# Antibody variants against a Cytophagales tetratricopeptide repeat protein

A lone arginine stands out among the acidic and hydrophobic side chains of a mostly helical site on the target, a tetratricopeptide repeat-containing protein from Cytophagales. The binder is an antibody Fv. Nothing here is measured: every structure and outcome is a prediction.

Target sequence: MKNSLLENLIAFYEEDPDDPFNIYALALEYQKSDLGKAEVYFDTLLERHPDYLATYYNAGAFFAGLEKNEKAEIIYQKGIDLALNMKNTKTHQELLRAYRFFLDELED

Starting design: VH: QVQLVQSGAEVKKPGASVKVSCKASGYISERSTTNWVRQAPGQGLEWMGDIRIKSGEEQYDKKFQGRVTMTRDTSISTAYMELSRLRSDDTAVYYCARGYKGYELDFGLIVWGQGTTVTVSS VL: DIQMTQSPSFLSASVGDRVTITCRASQGIDDYLAWYQQKPEKAPKRLIVAADELNSGVPSRFSGSGSGTEFTLTISSLQPEDFATYYCQQDYSTPYTFGQGTKLEIK

This is the structural model for those sequences.
């Protein structure tokens, strides 16, 4: 049997488990099949790598999808503040739009 | 889903006060505001002011400054608008509406209450 | 205070027509403009934010455009359920003023 993407990502993670990219890739892949594990990896990113900007867009959407609204809001706000501080205009705008969408979807 | 449910219709005499309530259901963001907008019969919409739900910070249109007080009780997810020294031209439907502040989120009023008719007549 | 002026105040059109409503601000408001639809005896419903971003569930025949001081709401093919009064609102600075409204009647 050929290796799945998940199996390859696990192998990369095991080679360097403190690399935030490896944790992030697992979080993204697990959210397709195992929400509990995805949550663990997103939480690990937020706790151990709070300056890893890539986390915030997908973690915000992930926790919003779980209806953990207070947590999702905090994540979006932290990401917006971090992107602004890093002068990353593109990600700052993307996070603002995501946060606006999150707030609008609370109506639905 | 967020819904805003307002208190019932009121009939008042000139010089009296009215207090309209607006109860929110669902999640209340740290950035949420409750806005009050009125509409006199056959007329357009008039923004009166807003209150930040979590902080209680208020902003009023100067037209109503000194006559309007906006408050909230976060324990029951309810905002209030009190208008004093009522005149016949305060006869209107009063709406509450959800807005958001900060992070460039000031984009109008997404959720509206059903309206409260206030009639001021002698 | 920022004044918002809509035109026309009244419009009569047929099903299938293309309708354009304009809104002019007395000073620059960037894209801080929302459009609302209000049917008789109902609360307003927000259609568009940031001048051109449709709310979820709003039919694609509705579109908005503009920035600065001049804005338009367009209905590309008017439907019977579009009979309503339409308002613009700026939320650039307090007081967050509305236009006077445009009453759209279907012939």
């Amino acid at each position: 049997m050929k290796n799945s993407l998940l199996e390859n990502l696990i192998a990369f993670y095991e080679e360097d488990p403190d690399d935030p990219f490896n944790i992030y890739a697992l979080a993204l892949e697990y959210q397709k099949s195992d929400l509990g594990k995805a949550e663990v990896y997103f939480d690990t990113l937020l706790e151990r790598h709070p300056d890893y900007l890539a986390t915030y867009y997908n973690a915000g959407a992930f926790f919003a999808g779980l209806e953990k609204n207070e947590k999702a809001e905090i994540i979006y706000q932290k990401g917006i503040d971090l992107a602004l501080n890093m002068k990353n205009t593109k990600t700052h705008q993307e996070l603002l739009r995501a946060y606006r969408f999150f707030l609008d979807e609370l109506e639905d | 889903q967020v819904q805003l449910v307002q208190s019932g219709a009121e009939v008042k005499k000139p010089g009296a006060s009215v207090k309209v309530s607006c109860k929110a259901s669902g999640y209340i963001s740290e950035r949420s505001t409750t806005n009050w907008v009125r509409q006199a019969p056959g007329q357009g919409l008039e923004w009166m002011g807003d209150i930040r739900i979590k902080s209680g910070e208020e902003q009023y249109d100067k037209k109503f400054q000194g006559r309007v007080t906006m408050t909230r009780d976060t324990s029951i997810s309810t905002a209030y608008m009190e208008l004093s020294r009522l005149r016949s031209d305060d006869t209107a439907v009063y709406y509450c509406a959800r807005g958001y502040k900060g992070y460039e989120l000031d984009f109008g009023l997404i959720v509206w209450g059903q309206g409260t008719t206030v009639t001021v007549s002698s | 205070d920022i004044q918002m002026t809509q035109s026309p105040s009244f419009l009569s059109a047929s099903v299938g027509d293309r309708v354009t409503i304009t809104c002019r601000a007395s000073q620059g408001i960037d894209d801080y403009l929302a459009w609302y639809q209000q049917k008789p005896e109902k609360a307003p419903k927000r259609l568009i934010v940031a001048a051109d971003e449709l709310n979820s569930g709003v039919p694609s025949r509705f579109s908005g455009s503009g920035s600065g001081t001049e804005f338009t709401l367009t209905i590309s093919s008017l439907q019977p359920e579009d009979f309503a009064t339409y308002y613009c609102q700026q939320d650039y600075s307090t007081p967050y003023t509305f236009g006077q409204g445009t009453k759209l009647e279907i012939k």

Numbering is sequential along each chain and follows no antibody scheme. Initially, CDR-H1 lies against target Glu73, CDR-H3 covers the helix around target Leu103, and light-chain Glu53 forms a salt bridge with the arginine, target Arg100. Each candidate is compared with its parent, the best design so far.

Candidate 1. Heavy-chain Ser29Asn, Leu105Glu and Phe107Pro together are predicted to be severely damaging. In the parent, the serine hydrogen-bonds to target Glu73, the leucine covers target Tyr99 and Leu103, and the phenylalanine rests on target Arg100. The candidate has no reliable pose. Charge on a hydrophobic patch or a proline-constrained loop could be responsible, but no swap is isolated.

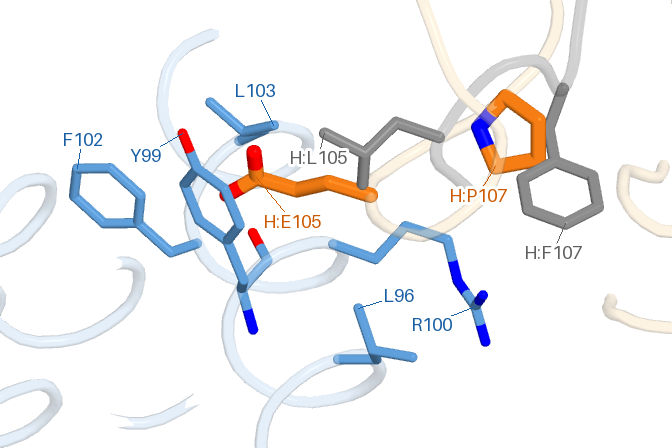
Heavy-chain Leu105Glu and Phe107Pro are overlaid on the parent's pose, with old side chains gray, new ones orange, and target residues, including Tyr99, Arg100 and Leu103, blue. Each close-up shows one of several predicted models, with close polar atoms joined by dashes; only those that persist from model to model count as bonds in the text.

Candidate 2. Heavy-chain Tyr103Asn, in CDR-H3, is expected to hurt. The tyrosine lies across target Gln77, Ile80 and Asp81, hydrogen-bonding to the last. Asparagine is probably too small to span this surface, and the model cannot place the candidate with confidence.

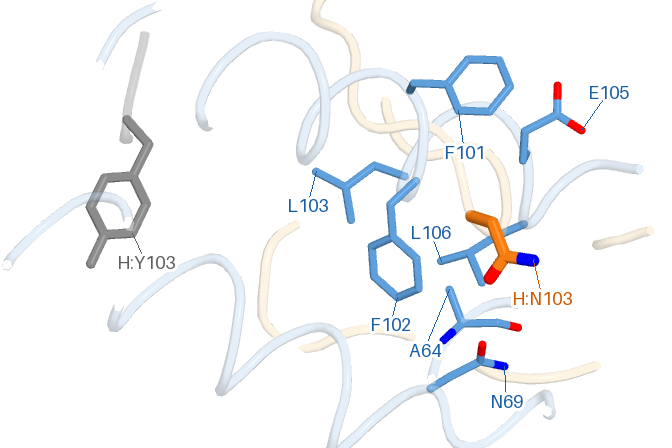
Heavy-chain Tyr103Asn is overlaid on the parent's pose, with target Asn69, Phe102 and Leu106 drawn.

Candidate 3. With heavy-chain Tyr27His, Tyr103Val and Leu105Tyr, the antibody is far less likely to bind, by the model. The parent's Tyr27, in CDR-H1, contacts target Asn69, Glu70 and Leu106 and both touches and hydrogen-bonds to Glu73. No dependable pose emerges. Shrinking two aromatic contacts while enlarging the leucine may spoil the fit in several places.

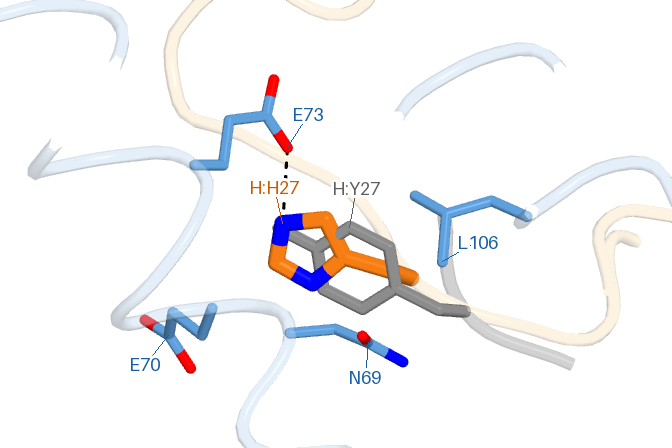
Heavy-chain Tyr27His appears with target Asn69, Glu70, Glu73 and Leu106.

Candidate 4. With heavy-chain Phe107Met, in CDR-H3, the modelled interface improves greatly. Phenylalanine contacts only target Arg100, whereas methionine also reaches Leu103 and Asp104, perhaps because its flexible chain follows the helix more closely. Heavy-chain Tyr100 gains packing against target Glu107, while heavy-chain Ile110 leaves target Asp104. This candidate becomes the parent.

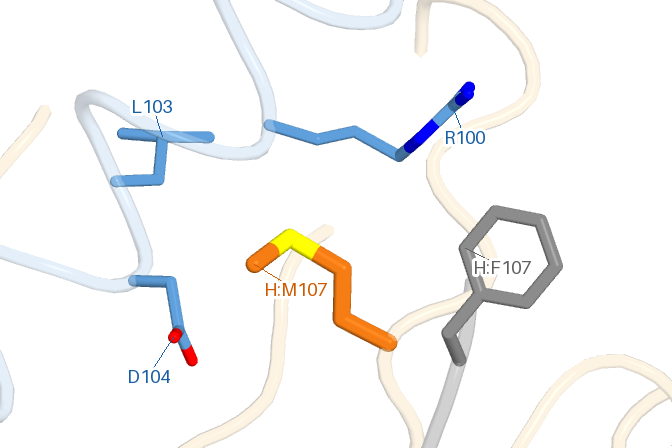
Heavy-chain Phe107Met appears with target Arg100, Leu103 and Asp104.

Candidate 5. Heavy-chain Tyr100Val, in CDR-H3, is far inferior by the score. Tyrosine rests on target Leu103 and Glu107 and hydrogen-bonds to the glutamate. Valine, shorter and without a hydroxyl, only grazes Leu103. Heavy-chain Leu105 also loses that target leucine, suggesting that the tyrosine supports neighbouring packing.

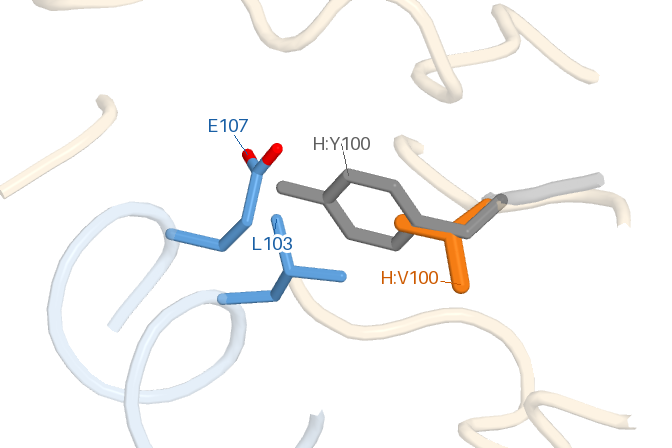
Heavy-chain Tyr100Val is shown with target Leu103 and Glu107.

Candidate 6. Heavy-chain Tyr100Trp is expected to hurt badly. Tryptophan meets target Tyr99 and Leu103 but gives up Glu107. Heavy-chain Leu105 and Met107 lose target Leu103 and Asp104, respectively. Since both smaller and larger replacements forfeit the glutamate, tyrosine's shape and hydroxyl seem to matter more than bulk.

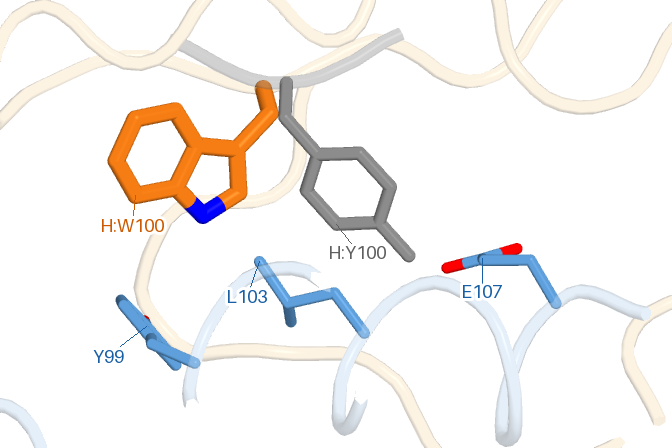
Heavy-chain Tyr100Trp is shown with target Tyr99, Leu103 and Glu107.

Candidate 7. Under heavy-chain Tyr27Leu, Met107Asn and Ile110Arg, the modelled interface deteriorates sharply. The swaps remove the hydroxyl bonded to target Glu73 and put polar groups where nonpolar side chains meet target Arg100, Leu103, Asp104 and Glu107. The resulting pose is uncertain, and the swaps' contributions cannot be separated here.

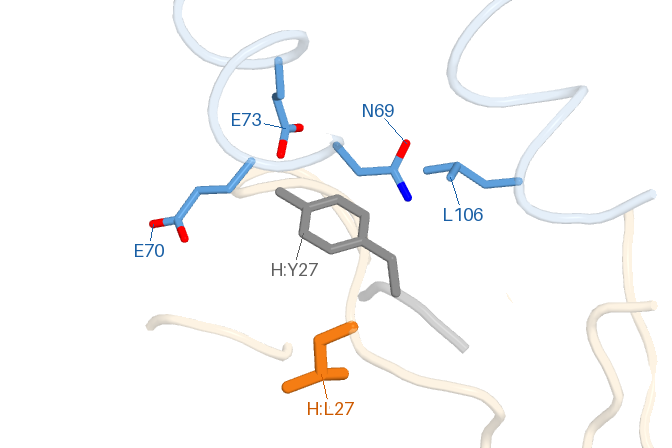
Heavy-chain Tyr27Leu is overlaid on the parent's pose beside target Asn69, Glu70, Glu73 and Leu106.

Candidate 8. Heavy-chain Arg31Ile, in CDR-H1, is predicted to be advantageous. Arginine merely brushes target Glu73, Gln77 and Tyr99, while isoleucine settles against Tyr99. This hydrophobic contact apparently outweighs two losses: the heavy-chain Tyr103 hydrogen bond to target Asp81, and heavy-chain Leu105 packing against target Leu103. The swap is carried forward.

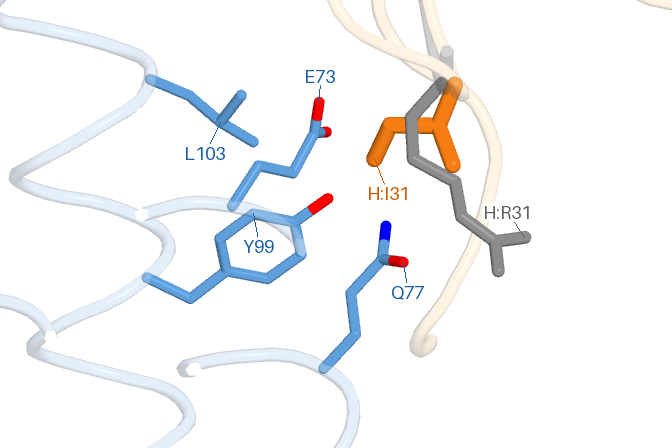
Heavy-chain Arg31Ile appears with target Glu73, Gln77, Tyr99 and Leu103.

Candidate 9. Heavy-chain Ile110Ser, in CDR-H3, is predicted to be tolerated, with little change either way. Packing against target Glu107 gives way to a hydrogen bond, and heavy-chain Val2 gains a backbone bond to the same residue. Heavy-chain Met107 loses target Asp104, so gains and losses may cancel. The parent is retained.

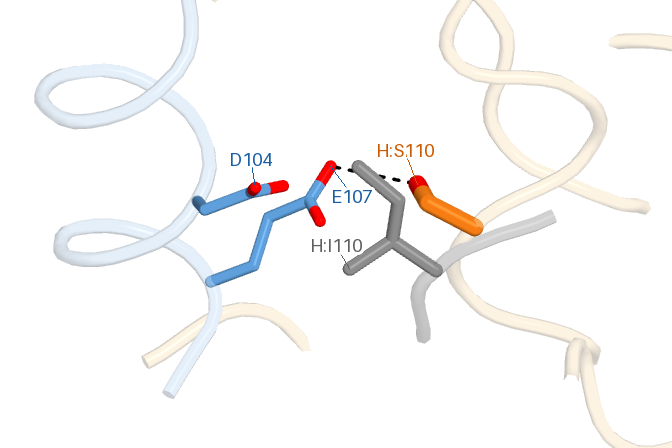
Heavy-chain Ile110Ser appears with target Asp104 and Glu107.

Candidate 10. Heavy-chain Met107Glu makes the antibody much less likely to bind, by the model, and leaves no trustworthy pose. Methionine lies against target Arg100, Leu103 and Asp104. Although glutamate could pair with the arginine, a carboxylate beside the leucine and aspartate probably costs more.

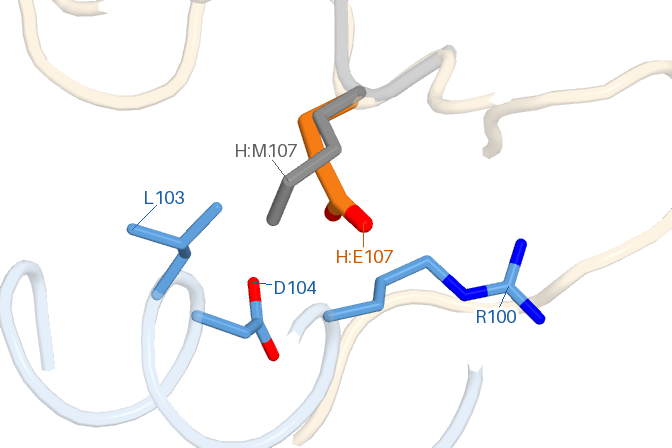
Heavy-chain Met107Glu is overlaid on the parent's pose beside target Arg100, Leu103 and Asp104.

Candidate 11. Heavy-chain Tyr27Leu alone is predicted to be highly damaging. The complex cannot be modelled confidently. Leucine cannot hydrogen-bond to target Glu73 and presumably fails to replace the ring's broad contact with target Asn69, Glu70 and Leu106. This swap could suffice to explain candidate 7.

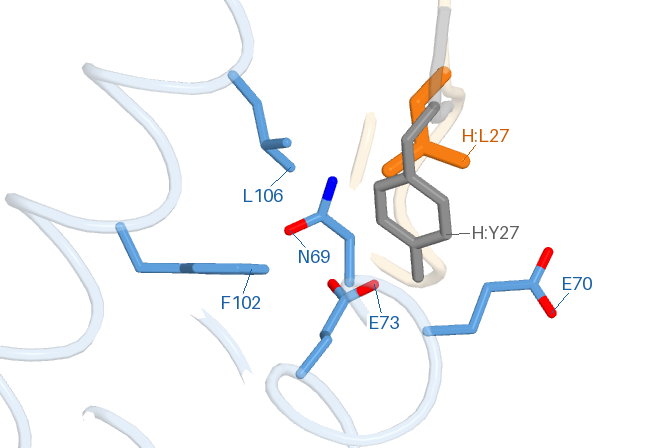
Heavy-chain Tyr27Leu is shown with target Asn69, Glu70, Glu73 and Leu106.

Candidate 12. The combination of heavy-chain Glu30Thr, Met107Phe and Ile110Ser is superior by the score. In CDR-H1, threonine keeps the backbone hydrogen bond to target Glu73, packs against it, and adds bonds to Glu73 and Gln77. Phenylalanine holds target Arg100 and Leu103 but not Asp104, which also loses its salt bridge to light-chain Arg46. The serine and the heavy-chain Val2 backbone bond to target Glu107, and heavy-chain Leu105 gains target Leu96. Replacing an acid near target Glu73 with a hydroxyl plausibly helps, but is not tested alone. All three swaps enter the parent.

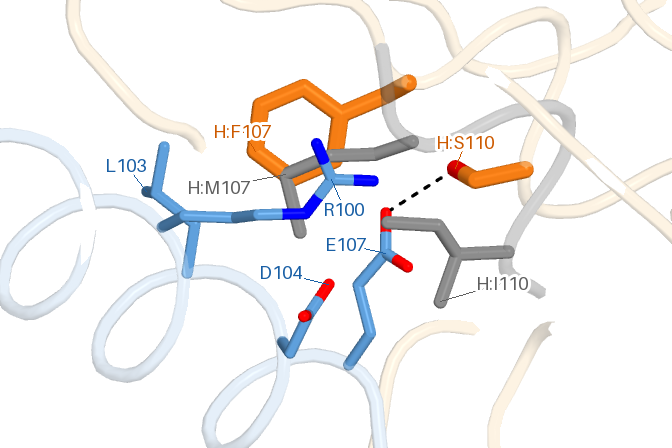
Heavy-chain Met107Phe and Ile110Ser appear with target Arg100, Leu103, Asp104 and Glu107.

Candidate 13. With heavy-chain Phe107Lys, the modelled interface deteriorates. Packing against target Arg100 and Leu103 is replaced by a positive charge near the arginine, which probably repels it. Heavy-chain Leu105 shifts from target Leu96 to Arg100, and backbone hydrogen bonds from heavy-chain Val2 and Asp106 to target Glu107 and Arg100, respectively, disappear.

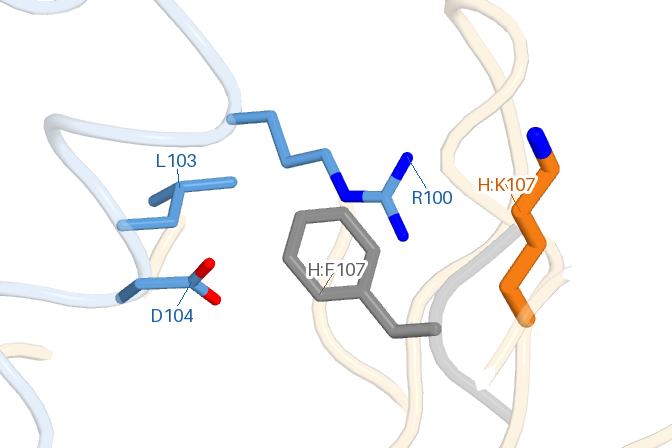
Heavy-chain Phe107Lys is shown with target Arg100, Leu103 and Asp104.

Candidate 14. Heavy-chain Glu57Lys, Asp106Ala and Phe107Leu are jointly inferior by the score. Position 57, in CDR-H2, makes no lasting contact with the target in either form. Alanine loses the backbone hydrogen bond to target Arg100, and leucine keeps that arginine but misses target Leu103. Light-chain Arg46 gains salt bridges to target Asp104 and Glu107, and light-chain Ser56 bonds to target Asp108, apparently without compensating.

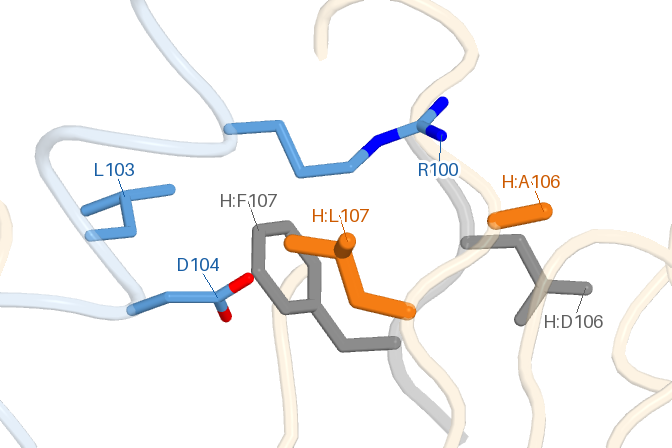
Heavy-chain Phe107Leu and Asp106Ala appear with target Arg100, Leu103 and Asp104.

Candidate 15. Heavy-chain Tyr27His, Ser29Arg and Leu105Phe are expected to hurt severely. In the parent, the tyrosine and serine both hydrogen-bond to target Glu73, and the leucine sits on target Leu96 and Tyr99. Disruption around the glutamate is a plausible cause, although the candidate yields no settled pose to confirm it.

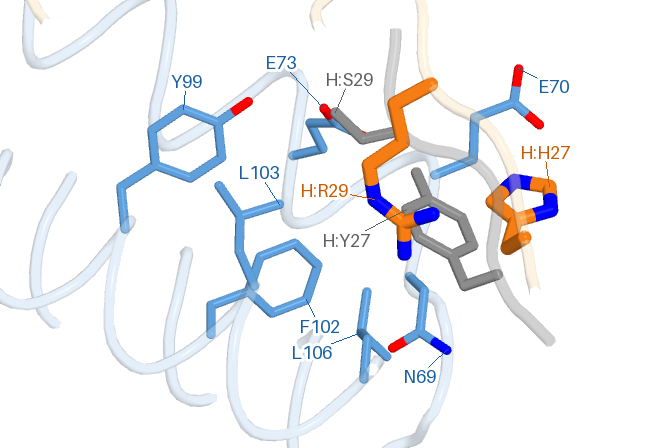
Heavy-chain Tyr27His and Ser29Arg are shown with target residues including Asn69, Glu73 and Leu106.

Candidate 16. Heavy-chain Tyr27Gln leaves the antibody less likely to bind, by the model. Glutamine still hydrogen-bonds to target Asn69 and touches Leu106, but abandons Glu70 and Glu73. Heavy-chain Ser29 also loses its bond to target Glu73, suggesting that the ring helps position the loop.

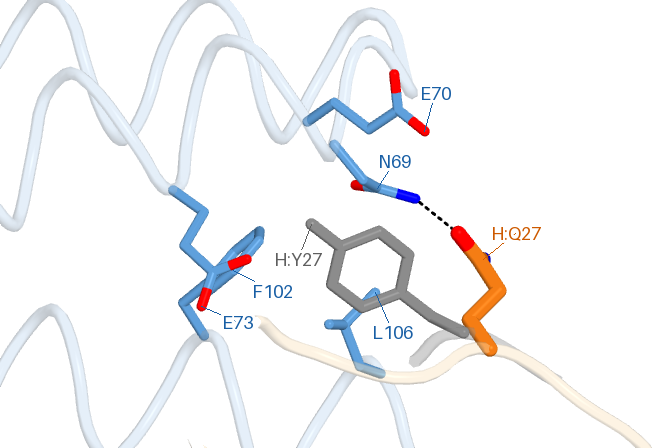
Heavy-chain Tyr27Gln appears with target Asn69, Glu70, Glu73 and Leu106.

Candidate 12 is the best design overall, far superior to the start by the score and with a confidently predicted interface. It carries heavy-chain Glu30Thr, Arg31Ile and Ile110Ser, with position 107 back at phenylalanine.

Final design: VH: QVQLVQSGAEVKKPGASVKVSCKASGYISTISTTNWVRQAPGQGLEWMGDIRIKSGEEQYDKKFQGRVTMTRDTSISTAYMELSRLRSDDTAVYYCARGYKGYELDFGLSVWGQGTTVTVSS VL: DIQMTQSPSFLSASVGDRVTITCRASQGIDDYLAWYQQKPEKAPKRLIVAADELNSGVPSRFSGSGSGTEFTLTISSLQPEDFATYYCQQDYSTPYTFGQGTKLEIK

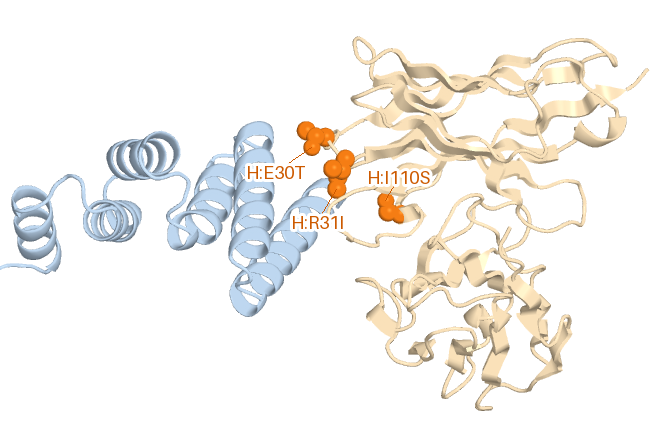
The final complex is shown with the target pale blue, the binder pale orange, and side chains that differ from the start as orange spheres.

The predictions favor a binder that surrounds target Glu73 with neutral hydrogen-bond donors, here heavy-chain Tyr27, Ser29 and Thr30. They also favor tyrosine at heavy-chain 100, spanning target Leu103 and Glu107, and at heavy-chain 103, covering target Gln77 and Ile80. The patch around target Tyr99 and Leu103 suits nonpolar side chains at heavy-chain 31, 105 and 107. At 107, methionine wins the only direct comparison with phenylalanine, although the best design carries the ring. Heavy-chain 110 accepts isoleucine or serine, and light-chain Glu53 supplies the charge partner for target Arg100. The changes to avoid are replacing any of these three heavy-chain tyrosines and placing a charge of either sign at heavy-chain 107.